User: What is the target, and where does the binder sit on it? These are the starting sequences.

Target: MSHSTIRSYLHLSPSIAKDVYIDVTATVIGDVRLSEDVSIWPMVVIRGDVNYVSVGARTNIQDGSVLHVTHASENTPNGFPLIIGDDVTVGHKAMLHGCTIGNRVLVGMGSILLDGAIIEDDVLIGRRKPSTTW

Binder: SSPEFLDFLERFKAALKAFLALLMGMPDEFDELAEERLQQYVHMLRRRFPNVSPEDEARFIRELREVIAEYKAKLDAMQ

Folding the sequences together gives this model.
């Protein structure tokens, strides 16, 4: 299914595998590689314009999360792509920028992961909670 | 049940197990997050198979709830 919110950046177009769900309000731009059974929930932004974003099978990116990358430069010849493994949950309103996440990870809602961060397989990252509980 | 449905069911049971294993580290939130995930997977089932029979949908829900119960029992045994 093609939406106006799923679009190329120059000559780079998203690669969307079988049975991927992308909400009509999500924005997916450029070199974004979505593996089978991935789900992208409302108001998510994924922009693979200056580097690539790779999302492994059955991973879900929950509402309002932002996924972006850092371009290659002299001091960082590969830049910082965003690489997310299989069976990952990225909680609501997470900010993921140029990090590498393994398989079977829970990224708690409101988390901020920046360029070069590496999260190994089977990790649980705590949620950033509003002031509803102590 | 179609081969596509049976394949979908098995893939999502496996994905659910991976997720529930992580929730073992969040015992106070297990029930809520497991139920939320089940409802997300039912949403995906209905989008993938808009003409799914009531019998197949009930089977999908039942088998995923069985997986949740299995992991809940493991969690309770650790407490």
């Amino acid at each position: 299914m093609s939406h106006s919110t799923i679009r190329s950046y120059l000559h780079l177009s998203p690669s969307i595998a079988k049975d991927v769900y992308i909400d009509v309000t999500a924005t997916v731009i450029g070199d974004v590689r979505l593996s089978e059974d991935v789900s992208i929930w409302p108001m998510v932004v994924i922009r693979g314009d200056v580097n690539y974003v790779s999302v492994g099978a059955r991973t879900n990116i929950q509402d309002g999360s932002v996924l972006h990358v850092t371009h290659a430069s002299e001091n960082t010849p590969n830049g910082f792509p965003l690489i997310i493994g299989d069976d990952v949950t990225v909680g609501h309103k997470a900010m993921l920028h140029g990090c590498t996440i393994g398989n079977r990870v829970l990224v708690g809602m409101g988390s901020i992961l920046l360029d070069g961060a590496i999260i190994e397989d089977d990790v649980l990252i705590g949620r950033r909670k509003p002031s509803t509980t102590w | 049940s179609s081969p596509e449905f049976l394949d979908f069911l098995e893939r999502f049971k496996a994905a659910l197990k991976a997720f529930l294993a992580l929730l073992m580290g969040m015992p106070d939130e297990f029930d809520e997050l497991a139920e939320e995930r089940l409802q997300q997977y039912v949403h995906m089932l209905r989008r993938r198979f808009p003409n799914v029979s009531p019998e197949d949908e009930a089977r999908f829900i039942r088998e995923l709830r069985e997986v949740i119960a299995e992991y809940k029992a493991k969690l309770d045994a650790m407490q």

Expert: The target is a bacterial transferase, or possibly one domain of it. Its site is made of loops that present acidic residues (Asp19, Asp37), aromatic rings (Tyr21, Trp41), polar groups (Asn60, Thr89) and a nonpolar patch (Val105, Leu106, Leu124). The 79-residue minibinder meets them mainly with its first and second helices. Every structure and outcome here is a computed prediction, with no experimental confirmation.

User: Take the starting binder as the parent, to be replaced whenever a mutant scores above it. What does p.Arg11Ala do?

Expert: Predicted binding is greatly reduced. In the parent, Arg11 on helix 1 forms salt bridges with the target's Asp19 and Asp37. Alanine has neither the charge nor the reach for that, which may be why the mutant cannot be placed reliably on the target.

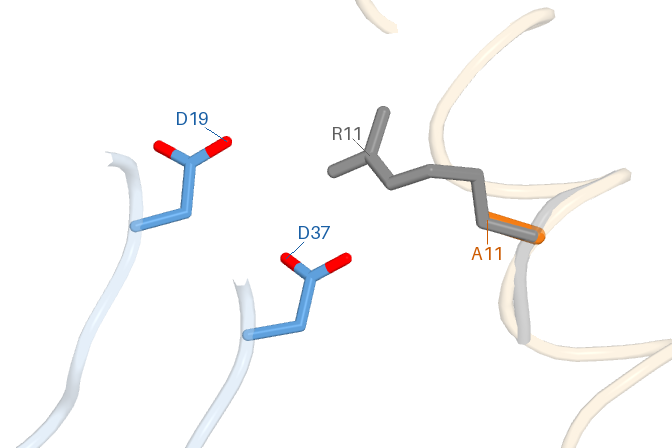
The p.Arg11Ala mutant is laid onto the parent's pose, with the old side chain gray, the new one orange, and target residues Asp19 and Asp37 blue. Only one of the repeated predictions is pictured each time, with dashes for its possible hydrogen bonds; some don't hold up in repeat predictions, and the text doesn't count them.

User: What about p.Gln40His, on helix 2?

Expert: It scores far below the parent. Glutamine rests against the target's Trp41. Histidine keeps that contact, touches target Asn60 and hydrogen bonds to target Ser39 and Trp41, while binder Ala15 leaves target Arg58. These mostly richer contacts do not explain the drop.

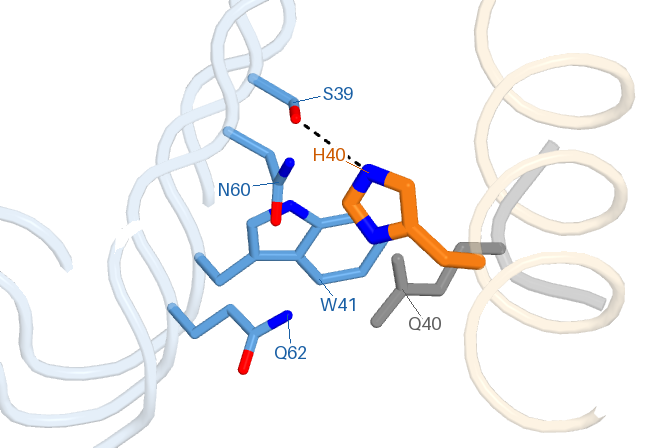
The p.Gln40His swap is shown with target residues Ser39, Trp41, Asn60 and Gln62.

User: How does p.Arg37Thr fare?

Expert: The calculation strongly disfavors it. Arg37 extends from helix 2 to hydrogen bond with the target's Asn60 and Thr89, whereas the mutant has no dependable binding arrangement. Threonine can form hydrogen bonds too, but is probably too short to make these.

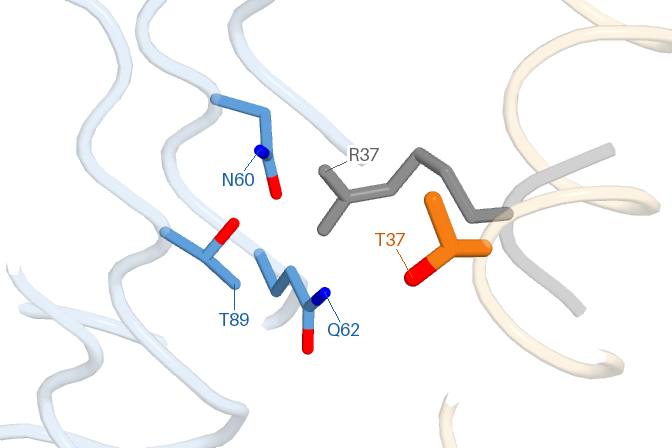
Target residues Asn60, Gln62 and Thr89 are drawn around p.Arg37Thr.

User: And p.Arg11Lys?

Expert: Predicted binding is essentially unchanged, so the parent keeps arginine. Lysine lies against target Asp37 and retains that salt bridge, though not the one to Asp19. Elsewhere, binder Phe19 meets target Thr89, binder Gln40 hydrogen bonds to target Gln62, and binder Ala15 loses target Arg58. A positive charge near Asp37 seems to be enough here.

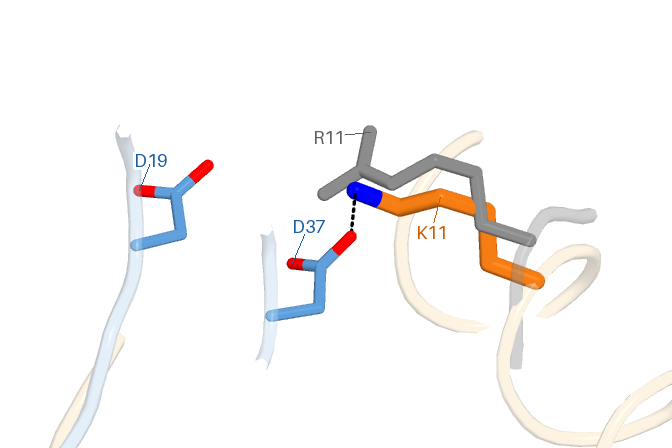
The p.Arg11Lys swap appears beside target residues Asp19 and Asp37.

User: What happens with p.Leu22Trp?

Expert: Predicted affinity decreases sharply. Leu22 on helix 1 nestles among the target's Arg104, Val105, Leu106 and Asp122. With tryptophan there, no convincing complex emerges, suggesting that its rigid double ring is too bulky for the space.

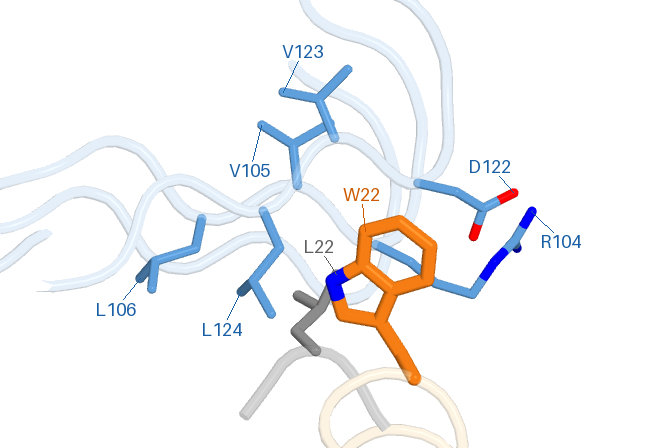
This view of p.Leu22Trp includes target residues Arg104, Val105, Leu106, Asp122 and Leu124.

User: What is the result for p.Arg37Asn?

Expert: It is predicted to be harmful. Arginine's hydrogen bonds to target Asn60 and Thr89 give way to a faint contact with Asn60, although binder Phe19 now touches Thr89. The amide is polar, but likely sits too close to the helix to stand in for arginine.

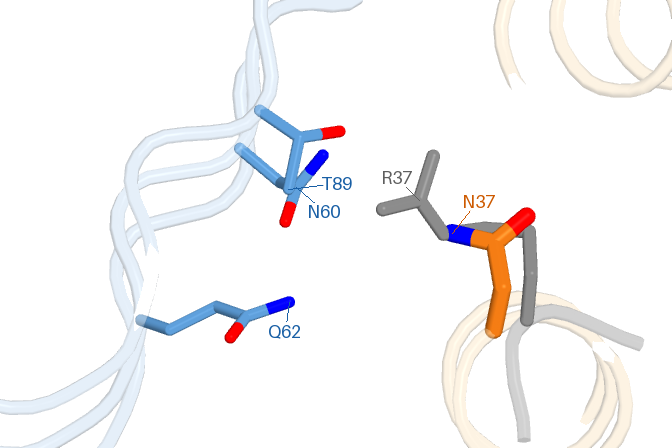
The p.Arg37Asn swap is shown with target residues Asn60, Gln62 and Thr89.

User: And p.Arg37Tyr?

Expert: This mutant scores far below the parent. Its position on the target is uncertain, so nothing can be identified that replaces the bonds to target Asn60 and Thr89. Tyrosine is large and has a polar tip, but presumably cannot mimic arginine's flexible chain and guanidinium group.

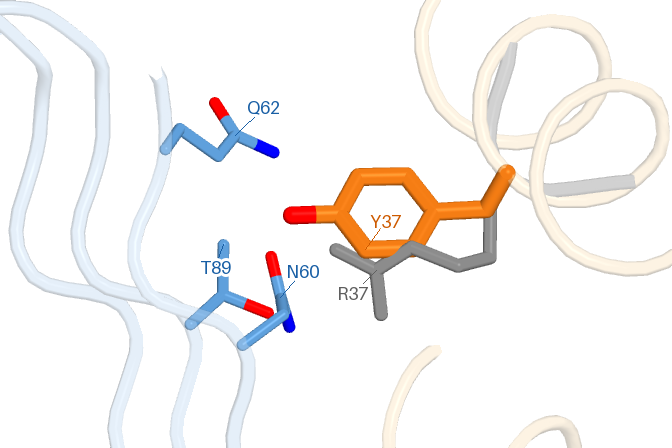
The p.Arg37Tyr mutant is laid onto the parent's pose near target residues Asn60, Gln62 and Thr89.

User: What does p.Ala18Thr do?

Expert: Predicted binding is greatly improved, and this mutant becomes the parent. Alanine on helix 1 touches only the target's Arg104, while threonine also reaches Asp87. On helix 2, His43 gains a hydrogen bond to target Tyr21, and Met44 gains contact with target Tyr21 and Trp41. Binder Phe12, Ala15 and Leu22 lose target Asp37, Arg58 and Asp122, respectively. The benefit may come from both a fuller local fit and a small shift in how the binder sits.

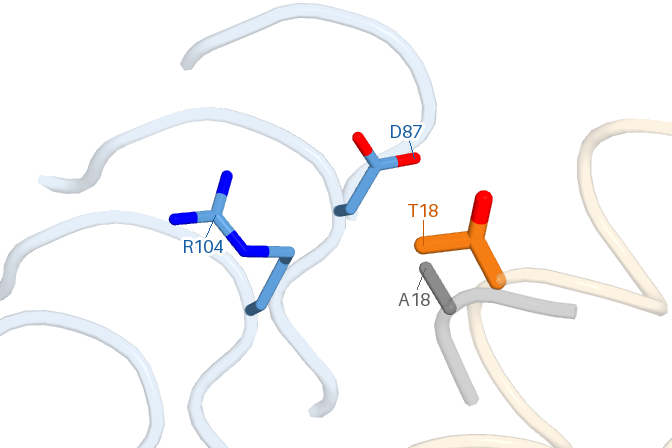
Target residues Asp87 and Arg104 are drawn beside p.Ala18Thr.

User: With Thr18 in place, how does p.Arg37Lys compare?

Expert: It is strongly disfavored by the calculation. Lysine keeps the hydrogen bond to target Thr89 but not to Asn60, and binder His43 loses its bond to target Tyr21, which binder Met44 also leaves. Which loss matters is unclear, but positive charge alone appears insufficient at this position.

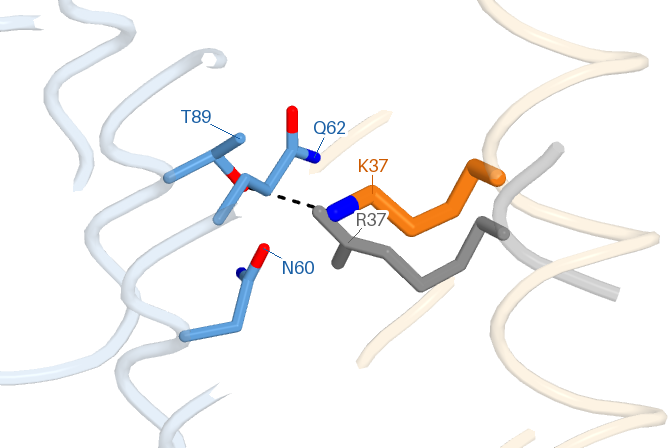
The p.Arg37Lys swap appears with target residues Asn60, Gln62 and Thr89.

User: What about p.Met44Glu?

Expert: Predicted affinity decreases steeply. Methionine on helix 2 lies across the target's Tyr21, Ser39 and Trp41, of which glutamate retains only Trp41. The hydrogen bonds from binder Arg37 to target Asn60 and from binder His43 to target Tyr21 vanish, and binder Leu22 trades target Leu106 for Asp122. A carboxylate probably suits this aromatic surface poorly, since burying it means stripping away water.

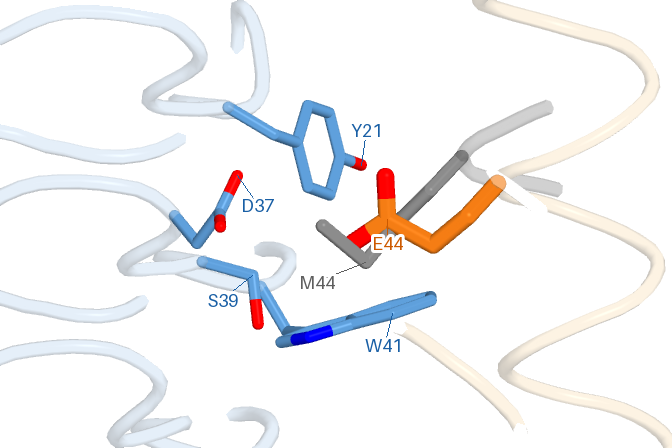
This view of p.Met44Glu includes target residues Tyr21, Asp37, Ser39 and Trp41.

User: How does p.Arg11Leu fare?

Expert: It is predicted to be very harmful. Leucine cannot make arginine's salt bridges to target Asp19 and Asp37, and the mutant finds no trustworthy placement. Taken with alanine and lysine, this suggests that the position needs positive charge, for which nonpolar bulk is no substitute.

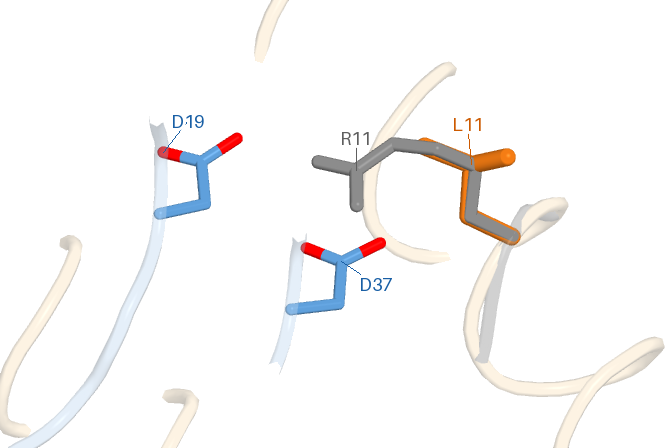
The p.Arg11Leu mutant is laid onto the parent's pose beside target residues Asp19 and Asp37.

User: And p.Ala15Gln?

Expert: The swap is predicted to be harmless, with no clear gain, so alanine stays. Ala15 on helix 1 only grazes the target's Arg58. Glutamine leans on that residue and hydrogen bonds to target Asp37, but the new bond may simply replace one to water.

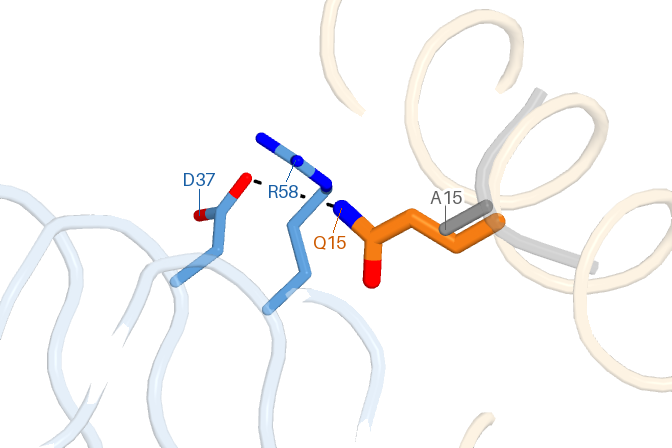
Target residues Asp37 and Arg58 are drawn with p.Ala15Gln.

User: What happens with p.Gly25Arg?

Expert: Predicted affinity increases, and Arg25 joins Thr18 in the parent. Glycine, at the end of helix 1, hardly reaches the target's Leu124. Arginine lies against that leucine and hydrogen bonds to the backbone of target Asp122, plausibly putting both its nonpolar stem and its polar tip to use. Binder Phe12 regains target Asp37, while binder Leu22 loses target Val105 and binder Arg37 loses its bond to target Asn60.

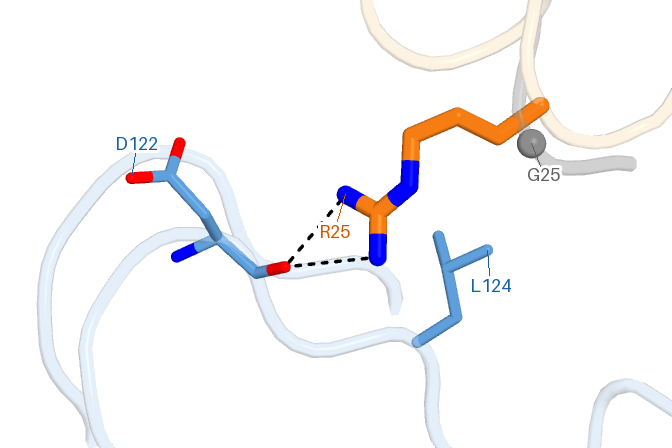
The p.Gly25Arg swap is shown with target residues Asp122 and Leu124.

User: On that parent, what does p.Arg37Met do?

Expert: Predicted binding is much reduced. Arginine still hydrogen bonds to target Thr89 in this parent, whereas methionine merely brushes it and Asn60. A long, flexible side chain apparently falls short without the guanidinium group.

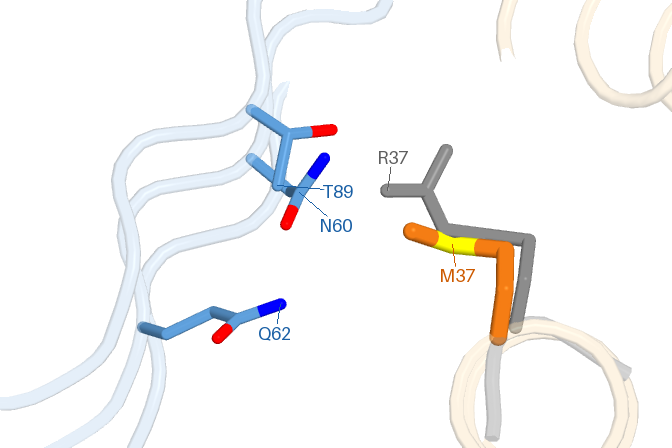
This view of p.Arg37Met includes target residues Asn60, Gln62 and Thr89.

User: What about p.Arg25Glu?

Expert: It scores below the parent. Glutamate preserves the contact with target Leu124 but loses the hydrogen bond to the backbone of target Asp122. That fits its chemistry, since a carboxylate has no hydrogen to donate to a backbone carbonyl.

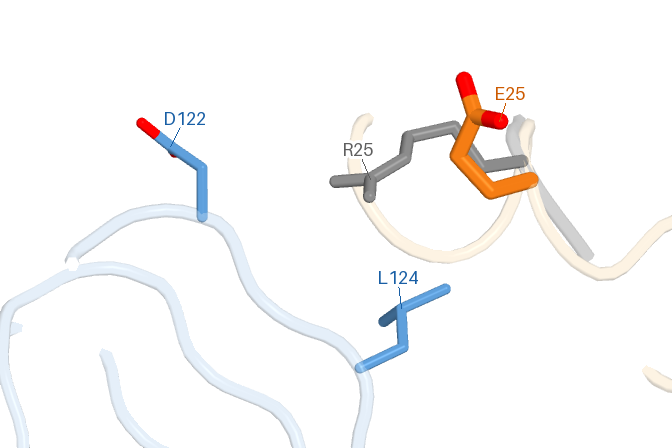
The p.Arg25Glu swap appears beside target residues Asp122 and Leu124.

User: How does p.Leu22Met compare?

Expert: It scores about level with the parent and is not carried forward. Leucine here touches the target's Leu106 and Leu124, while methionine touches Arg104, Val105 and Leu106. The patch seems to accept a flexible nonpolar side chain of similar size, in contrast to tryptophan.

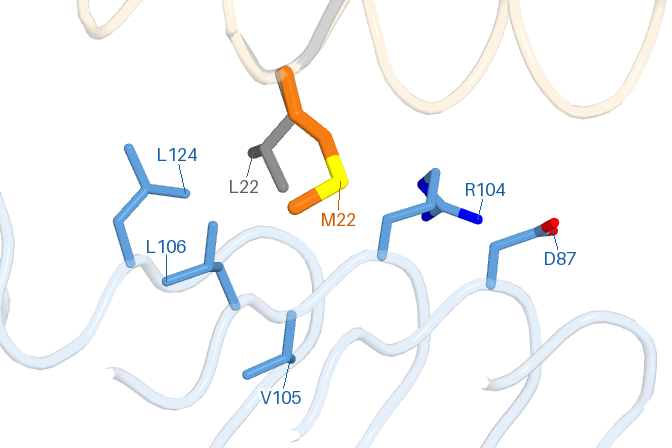
Target residues Asp87, Arg104, Val105, Leu106 and Leu124 are drawn around p.Leu22Met.

User: And p.Arg25Tyr?

Expert: The calculation disfavors it. Tyrosine still rests on target Leu124, but the bond to the target's Asp122 backbone is gone, and binder Met44 parts from target Tyr21. As with glutamate, the result suggests that touching Leu124 is not enough to match arginine.

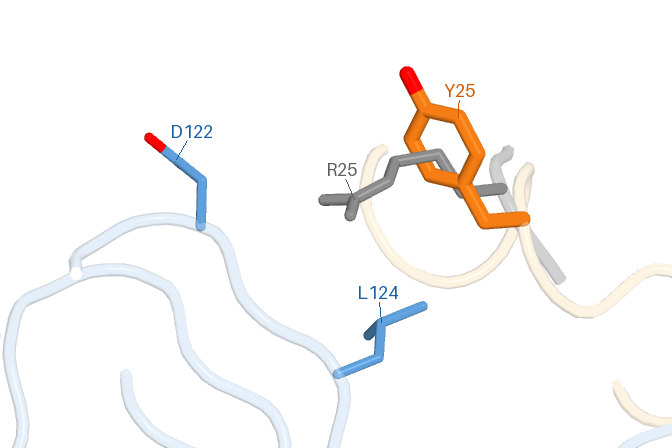
The p.Arg25Tyr swap is shown with target residues Asp122 and Leu124.

User: What is the result for p.Arg48Lys?

Expert: Predicted binding is about the same, and arginine is retained. Either side chain forms a salt bridge from helix 2 to the target's Asp19. Lysine also lies against that aspartate, and binder Phe19 picks up target Thr89. The preserved charge pairing likely accounts for the tolerance.

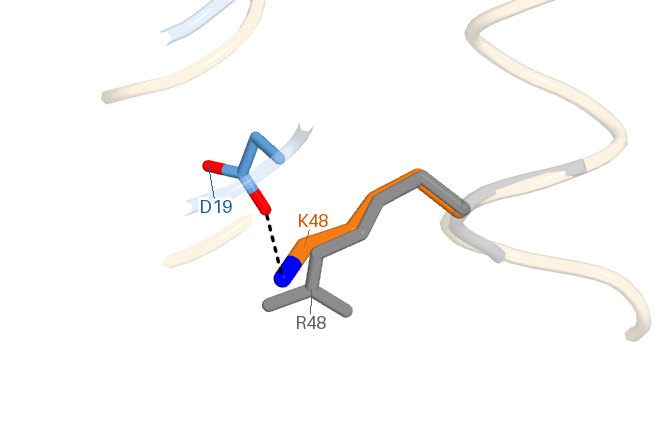
Target residue Asp19 is drawn beside p.Arg48Lys.

User: What does p.Arg47Trp do?

Expert: It is predicted to be helpful, and the mutant becomes the parent. Arg47 on helix 2 contacts only the target's Tyr21, whereas tryptophan spreads over Asp19, Val20 and Tyr21. Its broad, flat ring probably covers this stretch of loop more fully.

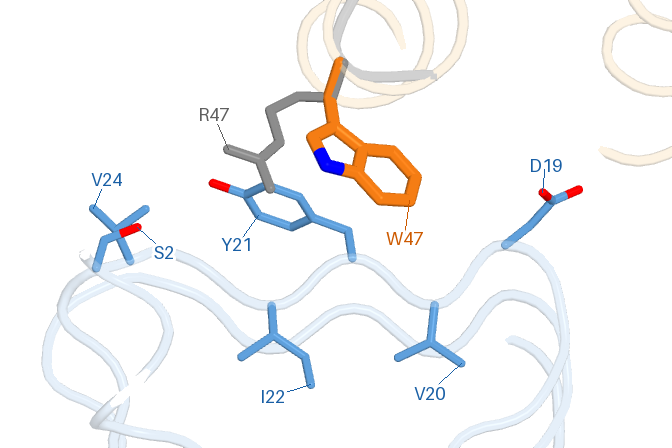
This view of p.Arg47Trp includes target residues Asp19, Val20 and Tyr21.

User: Which design ranks highest overall?

Expert: The one carrying p.Ala18Thr + p.Gly25Arg + p.Arg47Trp, whose predicted binding is greatly improved over the start.

Its sequence is: SSPEFLDFLERFKAALKTFLALLMRMPDEFDELAEERLQQYVHMLRWRFPNVSPEDEARFIRELREVIAEYKAKLDAMQ

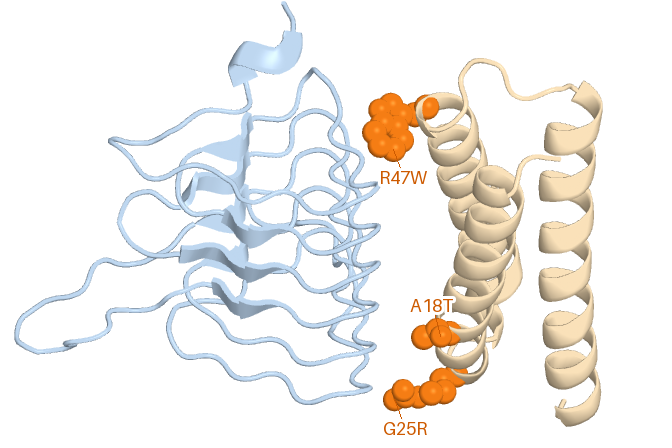
The whole final complex is shown with the target pale blue, the binder pale orange, and the side chains from p.Ala18Thr + p.Gly25Arg + p.Arg47Trp as orange spheres.

User: So what does this target want from a binder?

Expert: On helix 1, the predictions favor arginine or lysine at position 11, facing target Asp37, and threonine at 18, against target Asp87 and Arg104. They favor leucine or methionine at 22, on the patch around target Leu106, and arginine at 25, reaching the target's Asp122 backbone.

On helix 2, they favor arginine specifically at 37, by target Thr89, and either positive side chain at 48, by target Asp19. Binder Gln40, His43, Met44 and Trp47 cover the surface around the target's Tyr21 and Trp41, although the role of His43 is inferred from contacts alone.

The predictions argue against removing the charge at binder position 11, putting tryptophan at 22, histidine at 40 or an acid at 44, and exchanging Arg25 for glutamate or tyrosine. Every replacement tried for Arg37 is disfavored, even lysine. Extra hydrogen bonds are no guarantee either, since those added by Gln15 and His40 bring no predicted gain.